User: How does this nanobody sit on its target, a chromo domain-containing protein from Gamasina?

Target: MVSAEEKKDELRSDGEKKEKKARGFERGLEAEKILGATDAAGELMFLMKWKDSSDADVVPAKVANVKCPQVVIKYYEERLVWDSSTCGKDKK

Starting design: QVQLQESGGGLVQAGGSLRLSCAASGSPISNYLVTWYRQAPGKQREWVATMDTYGNIWYASSVEGRFTLSRDNAKNTVYLQMNSLKPEDTAVYYCNLYYGYDDYWGQGTQVTVSS

Here is the predicted structure of the unmutated complex.
Amino acid sequence: MVSAEEKKDELRSDGEKKEKKARGFERGLEAEKILGATDAAGELMFLMKWKDSSDADVVPAKVANVKCPQVVIKYYEERLVWDSSTCGKDKK
Amino acid sequence: QVQLQESGGGLVQAGGSLRLSCAASGSPISNYLVTWYRQAPGKQREWVATMDTYGNIWYASSVEGRFTLSRDNAKNTVYLQMNSLKPEDTAVYYCNLYYGYDDYWGQGTQVTVSS
Repeated sequence: MVSAEEKKDELRSDGEKKEKKARGFERGLEAEKILGATDAAGELMFLMKWKDSSDADVVPAKVANVKCPQVVIKYYEERLVWDSSTCGKDKK
Repeated sequence: QVQLQESGGGLVQAGGSLRLSCAASGSPISNYLVTWYRQAPGKQREWVATMDTYGNIWYASSVEGRFTLSRDNAKNTVYLQMNSLKPEDTAVYYCNLYYGYDDYWGQGTQVTVSS
């Protein structure tokens, strides 16, 4: 998340454009599935695909965990690797 | 303050190739998640590809295998190589840099694929 309060300081509080476009859940779209994850900026972010849309954008995991927990749980379930009973998979 | 300039668009026949560029100034482009979107008239914006700050890349299924995203930090530029172009790839392509509260967009570059 943006612990740096987002911005460490007063970064851009004037002269430049500052149109914060709506992103993620602010657009009122329903989450379909997580396409990938990254910890850019020091926090976990998900690349979220939105239902009935060709669109995707990144959302903080902290937000997704609250707003669409079943989508998050499904993402992790699909990536579980069983330590000693994986049938025929040789990962890791 | 970051400024972006997309370039490389144009008219090309189906099956052809184009390489789009997104050049940044004001900050290293490697500090941002870089995403290409595209939008044709009257249609919703479509996600194309995203590169994170580590260089991991995700592509929309409609372009995977045909488009390749890459970054040249020395030129502070991200490229979208588009091969095997189809008429449905026709759109204005936009480059977006995102990190925290920073959300920068270029003006877009038109790609037109004729059959």

Reply: It lies against the target's strands and nearby loops. With residues numbered sequentially, not by an antibody scheme, its CDR2 meets the target from Gly36 to Ala40, while framework Tyr37 and Trp47 hydrogen-bond to the target's backbone. Binder Leu33 and Tyr98 share target Val58, and binder Asp103 pairs with target Arg23. All structures and binding outcomes here are computed predictions, not measurements.

User: Binder Tyr98 touches target Arg23, Met45 and Val58, while Tyr101 has no steady partner. How does Tyr98 to Asp with Tyr101 to Ala compare with the start?

Reply: Its predicted affinity falls far short, and no reliable pose emerges. A charge beside nonpolar side chains may be costly, though either change could be responsible.

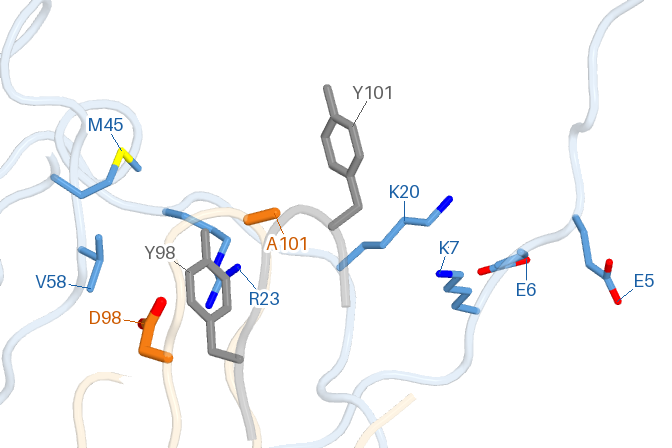
Tyr98 to Asp and Tyr101 to Ala, with old side chains gray, new ones orange, and target residues, including Arg23, Met45 and Val58, blue. In every panel, a dashed line is a polar contact in that particular model; some don't hold up in repeat predictions, and the text doesn't count them.

User: Binder Asp52 hydrogen-bonds to target Thr38. Is Asp52 to Ile, with Tyr98 to Phe, a gain or a loss?

Reply: A predicted loss. Phe98 keeps the tyrosine's partners, and Ile52 still touches Thr38 but cannot hydrogen-bond. That missing bond may outweigh new contacts elsewhere, although neither change is isolated.

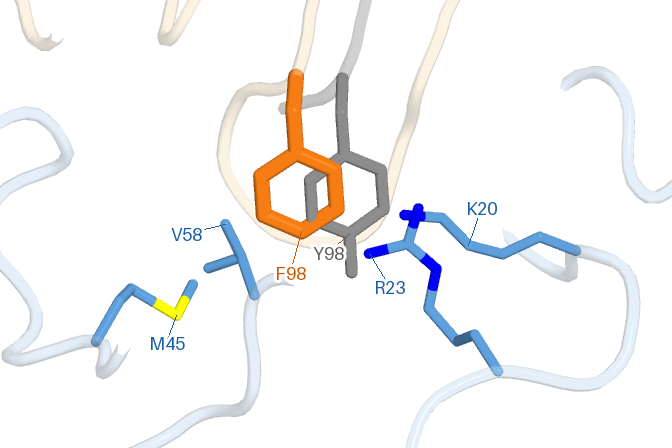
Tyr98 to Phe, with target Arg23, Met45 and Val58.

User: Binder Leu33 rests against target Val58. Would Leu33 to His make the complex more or less stable?

Reply: Much less stable, by prediction, with no dependable placement. A polar ring probably suits this nonpolar spot poorly.

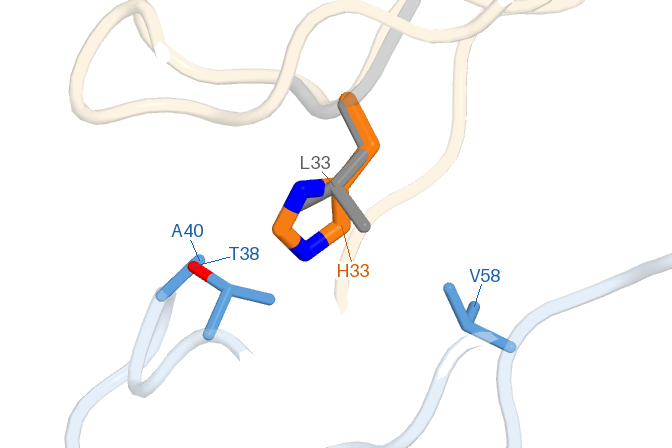
Leu33 to His, overlaid on the earlier pose, with target Thr38, Ala40 and Val58.

User: Binder Gly100 makes no steady contact. Describe how the Gly100 to Leu mutant binds.

Reply: It is predicted to bind more weakly than the start. Leu100 reaches target Ala41, but the binder shifts and its Glu46 leaves target Ser54. The loop may need glycine's small size or flexibility.

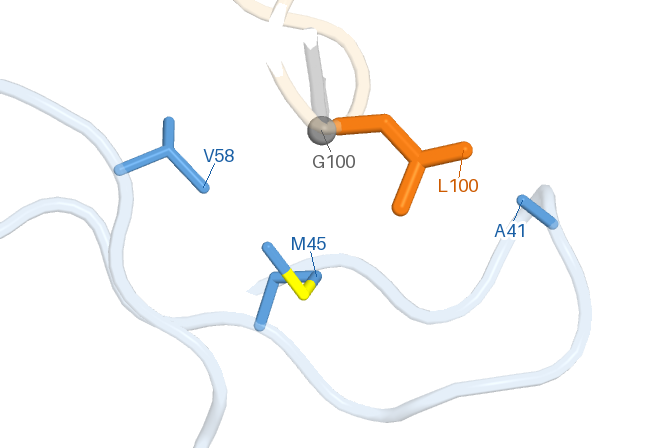
Gly100 to Leu, the old binder overlaid on the new pose, with target Ala41, Met45 and Val58.

User: Binder Tyr99 touches target Ala41, and Tyr98 spans target Arg23, Met45 and Val58. Is binding lower or higher after Tyr98 to Leu with Tyr99 to Met?

Reply: Lower, as modelled. Leu98 keeps only Val58, and Met99 meets target Ala40. The pose shifts, and binder Tyr37 and Trp47 lose their hydrogen bonds. Leucine may cover too little of the ring's patch, though both changes could contribute.

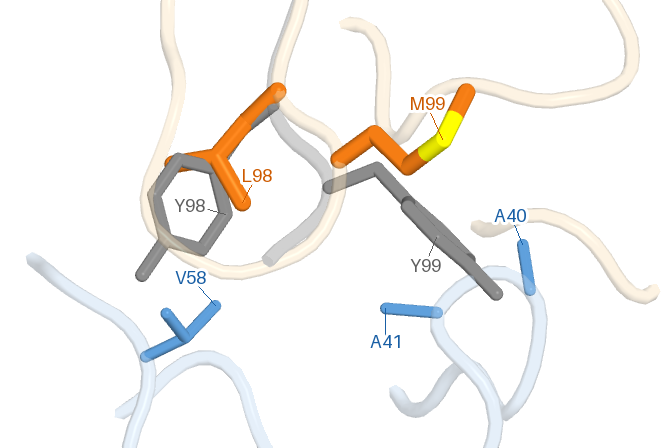
Tyr98 to Leu and Tyr99 to Met, in the new pose, with target Ala40, Ala41 and Val58.

User: Binder Tyr54 hydrogen-bonds to target Asp39. How does Tyr54 to Asp, with Leu33 to Ala at the Val58 contact, compare with the start?

Reply: It falls far short in predicted affinity, and its placement is uncertain. Asp54 may repel Asp39, and alanine may be too short to reach Val58.

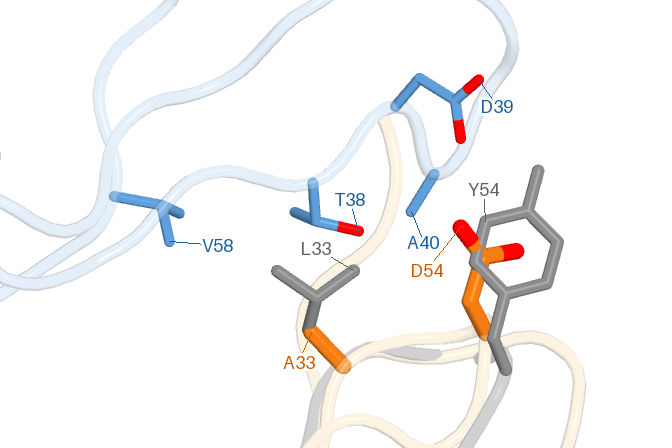
Tyr54 to Asp and Leu33 to Ala, overlaid on the earlier pose, with target Asp39 and Val58.

User: Is Leu33 to Thr, beside target Val58, a gain or a loss when the binder's unengaged Tyr101 also goes to Leu?

Reply: A large predicted loss, with no trustworthy pose to inspect. Threonine may be too small and polar for Val58, but Leu101 could share the blame.

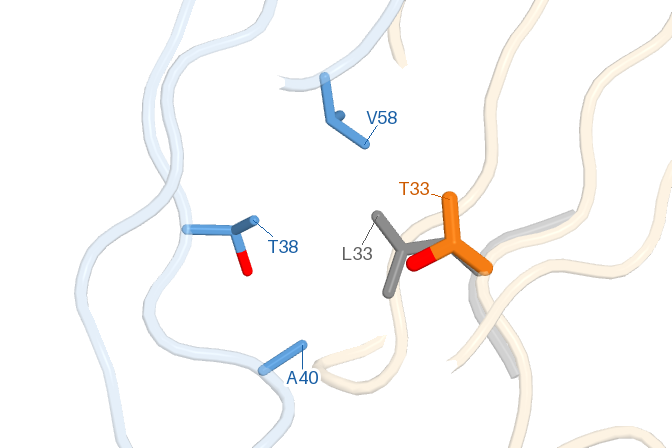
Leu33 to Thr, overlaid on the earlier pose, with target Thr38, Ala40 and Val58.

User: Would Asp52 to Tyr, at the bond to target Thr38, with Tyr98 to Phe, against target Arg23, Met45 and Val58, make the complex more or less stable?

Reply: Far less stable, as computed, with no convincing pose. The earlier Phe98 mutant kept its pose with Ile52, so tyrosine's bulk at 52 is the likelier problem.

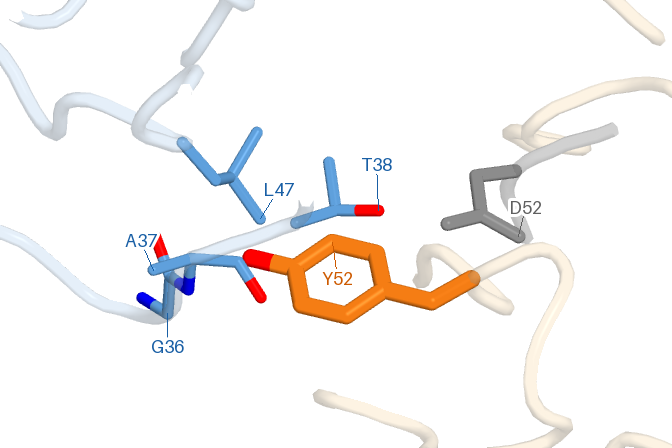
Asp52 to Tyr, with target Gly36, Ala37, Thr38 and Leu47.

User: Describe binding after Tyr99 to Pro, where the binder touches target Ala41.

Reply: It is expected to be weaker than the start's. Pro99 only grazes target Ala40 and Ala41, and in the shifted pose binder Trp58 loses target Leu47. Proline may constrain CDR3 awkwardly.

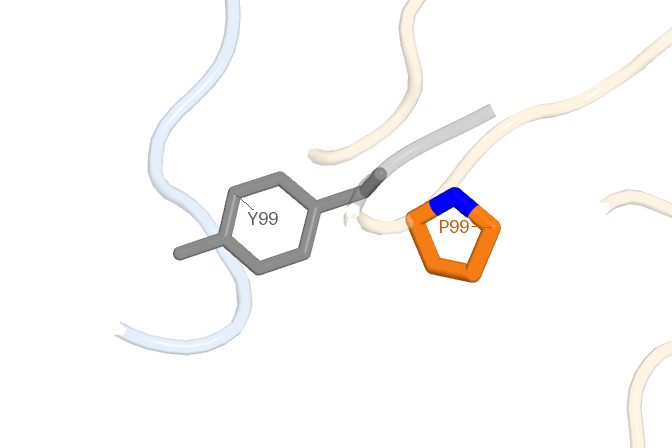
Tyr99 to Pro, the old binder overlaid on the new pose.

User: Is binding lower or higher after Gly100 to Trp, where the binder has no steady partner?

Reply: Lower, by prediction. Trp100 touches target Ala41 and Glu43 and hydrogen-bonds to Ala41's backbone. These added contacts do not explain the loss; perhaps glycine matters for loop shape.

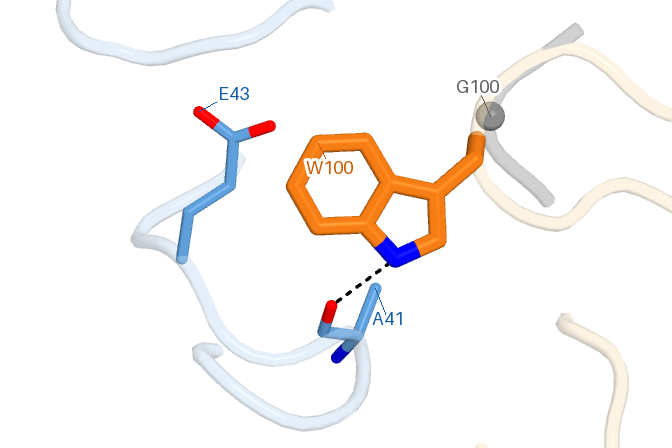
Gly100 to Trp, in the new pose, with target Ala41 and Glu43.

User: How does Leu33 to Ile with Tyr99 to Arg, at the contacts with target Val58 and Ala41 respectively, compare with the start?

Reply: It is predicted to outperform the start, and both changes carry forward as the best design so far. Each residue keeps its partner, and binder Thr50 gains target Leu47. Isoleucine's branching may fit better, but this pair cannot assign the credit.

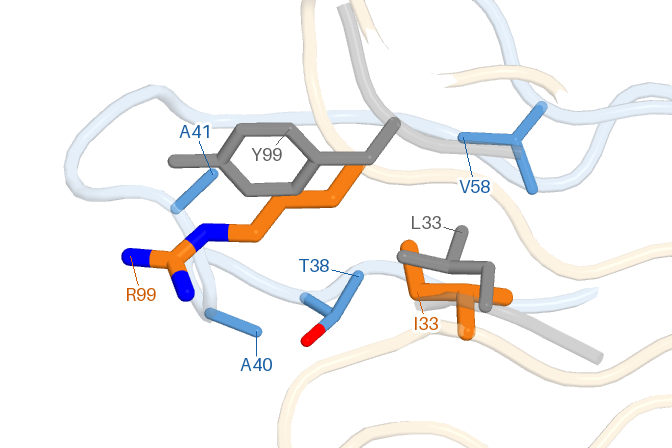
Leu33 to Ile and Tyr99 to Arg, with target Ala41 and Val58.

User: Binder Asp103 forms a salt bridge with target Arg23, while Asp102 has no steady contact. Is Asp102 to Asn with Asp103 to Ser a gain or a loss?

Reply: A predicted loss against the best design so far. Neither new residue engages the target, and the binder shifts, separating its Ile33 from target Val58. Losing the salt bridge is a plausible cause, though both changes remove negative charge.

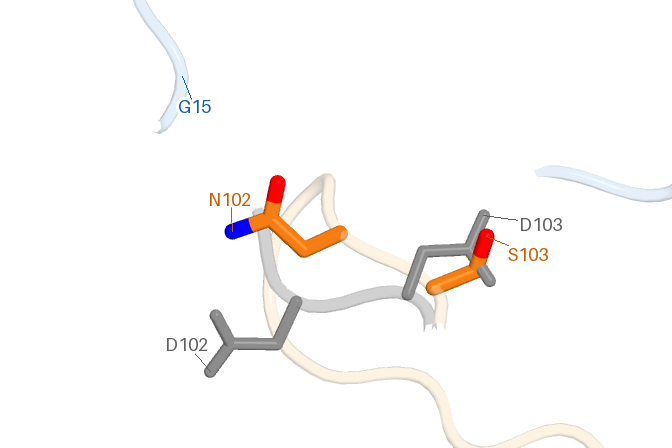
Asp102 to Asn and Asp103 to Ser, in the new pose, with target Gly15.

User: Binder Tyr54 hydrogen-bonds to target Asp39. Would Tyr54 to Arg make the complex more or less stable?

Reply: More stable, as modelled. Arg54 forms a salt bridge with Asp39, so matching opposite charges probably explains the gain. It joins Ile33 and Arg99 in the best design so far.

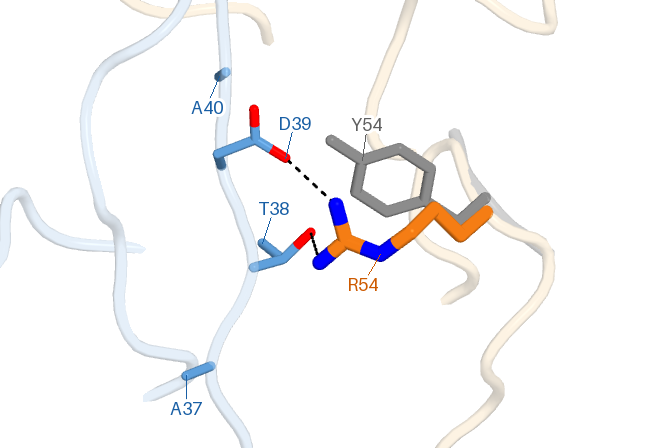
Tyr54 to Arg, with target Thr38, Asp39 and Ala40.

User: Binder Ile33 touches target Val58, and Arg54 pairs with target Asp39. Describe binding after Ile33 to Leu with Arg54 to Tyr.

Reply: It is predicted to be far weaker than for the best design so far. Leu33 still touches Val58, while Tyr54 trades the salt bridge for a hydrogen bond. The drop seems larger than the gain from Arg54 alone, suggesting that isoleucine also matters.

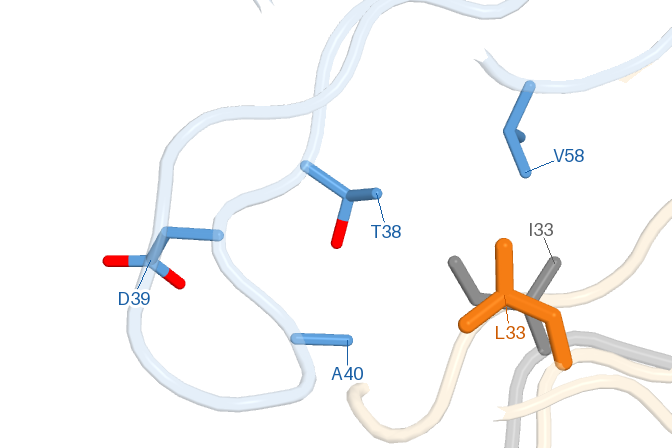
Ile33 to Leu, with target Thr38, Asp39, Ala40 and Val58.

User: Binder Asp52 bonds to target Thr38, and Asp103 to target Arg23. Is binding lower or higher after Asp52 to Asn with Asp103 to Gln?

Reply: Much lower, by prediction. The binder adopts a different pose, with Asn52 just brushing target Ala37 and Gln103 unengaged. Neutral amides apparently cannot replace one or both carboxylates.

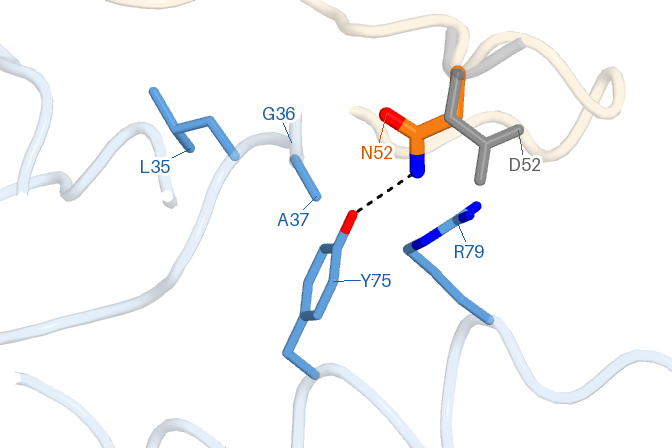
Asp52 to Asn, in the new pose, with target Leu35, Gly36 and Ala37.

User: Binder Gly100 now lightly brushes target Ala40. How does Gly100 to Tyr compare with the best design so far?

Reply: Its predicted affinity falls short, although Tyr100 lies against target Glu43 and Met45. As with leucine and tryptophan, new contacts may not repay the loss of glycine's flexibility.

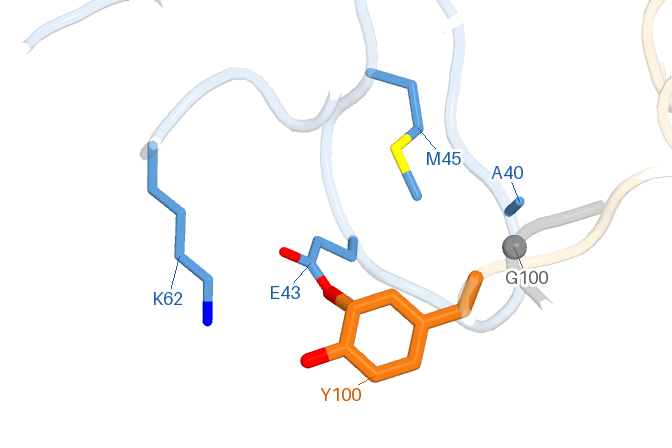
Gly100 to Tyr, with target Ala40, Glu43 and Met45.

User: Which design is best overall, and what does this target want from a binder?

Reply: The design carrying Leu33 to Ile, Tyr54 to Arg and Tyr99 to Arg is predicted to bind far better than the start, with a confidently modelled interface.

Its sequence: QVQLQESGGGLVQAGGSLRLSCAASGSPISNYIVTWYRQAPGKQREWVATMDTRGNIWYASSVEGRFTLSRDNAKNTVYLQMNSLKPEDTAVYYCNLYRGYDDYWGQGTQVTVSS

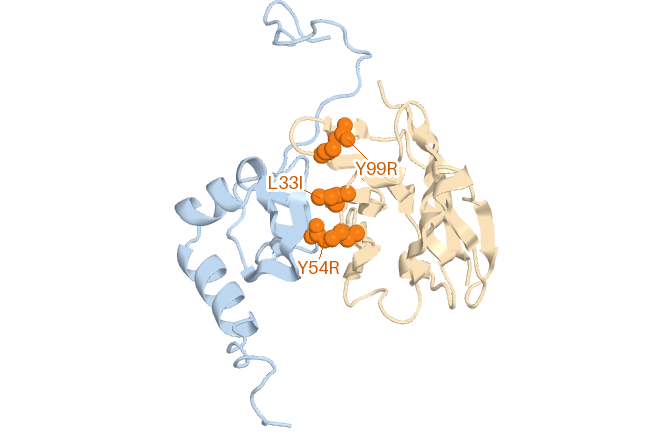
The final complex, target pale blue and binder pale orange, with side chains that differ from the start as orange spheres.

The predictions favor nonpolar packing flanked by matched charges. Against target Val58, they prefer an aliphatic side chain at binder position 33, seemingly isoleucine, and an aromatic ring at 98 that also reaches target Arg23 and Met45. They favor arginine at 54 for target Asp39, and aspartates at 52 and 103 for target Thr38 and Arg23. The evidence for 52, 98 and 103 comes from paired changes, and Arg99 has no demonstrated benefit of its own.

Binder Tyr37, Trp47 and Trp58 hydrogen-bond to the target's backbone and look worth keeping, though no mutant tests them. The predictions argue against small or polar residues at 33, bulk at 52 or in place of Gly100, proline at 99, and probably negative charge at 54 or 98.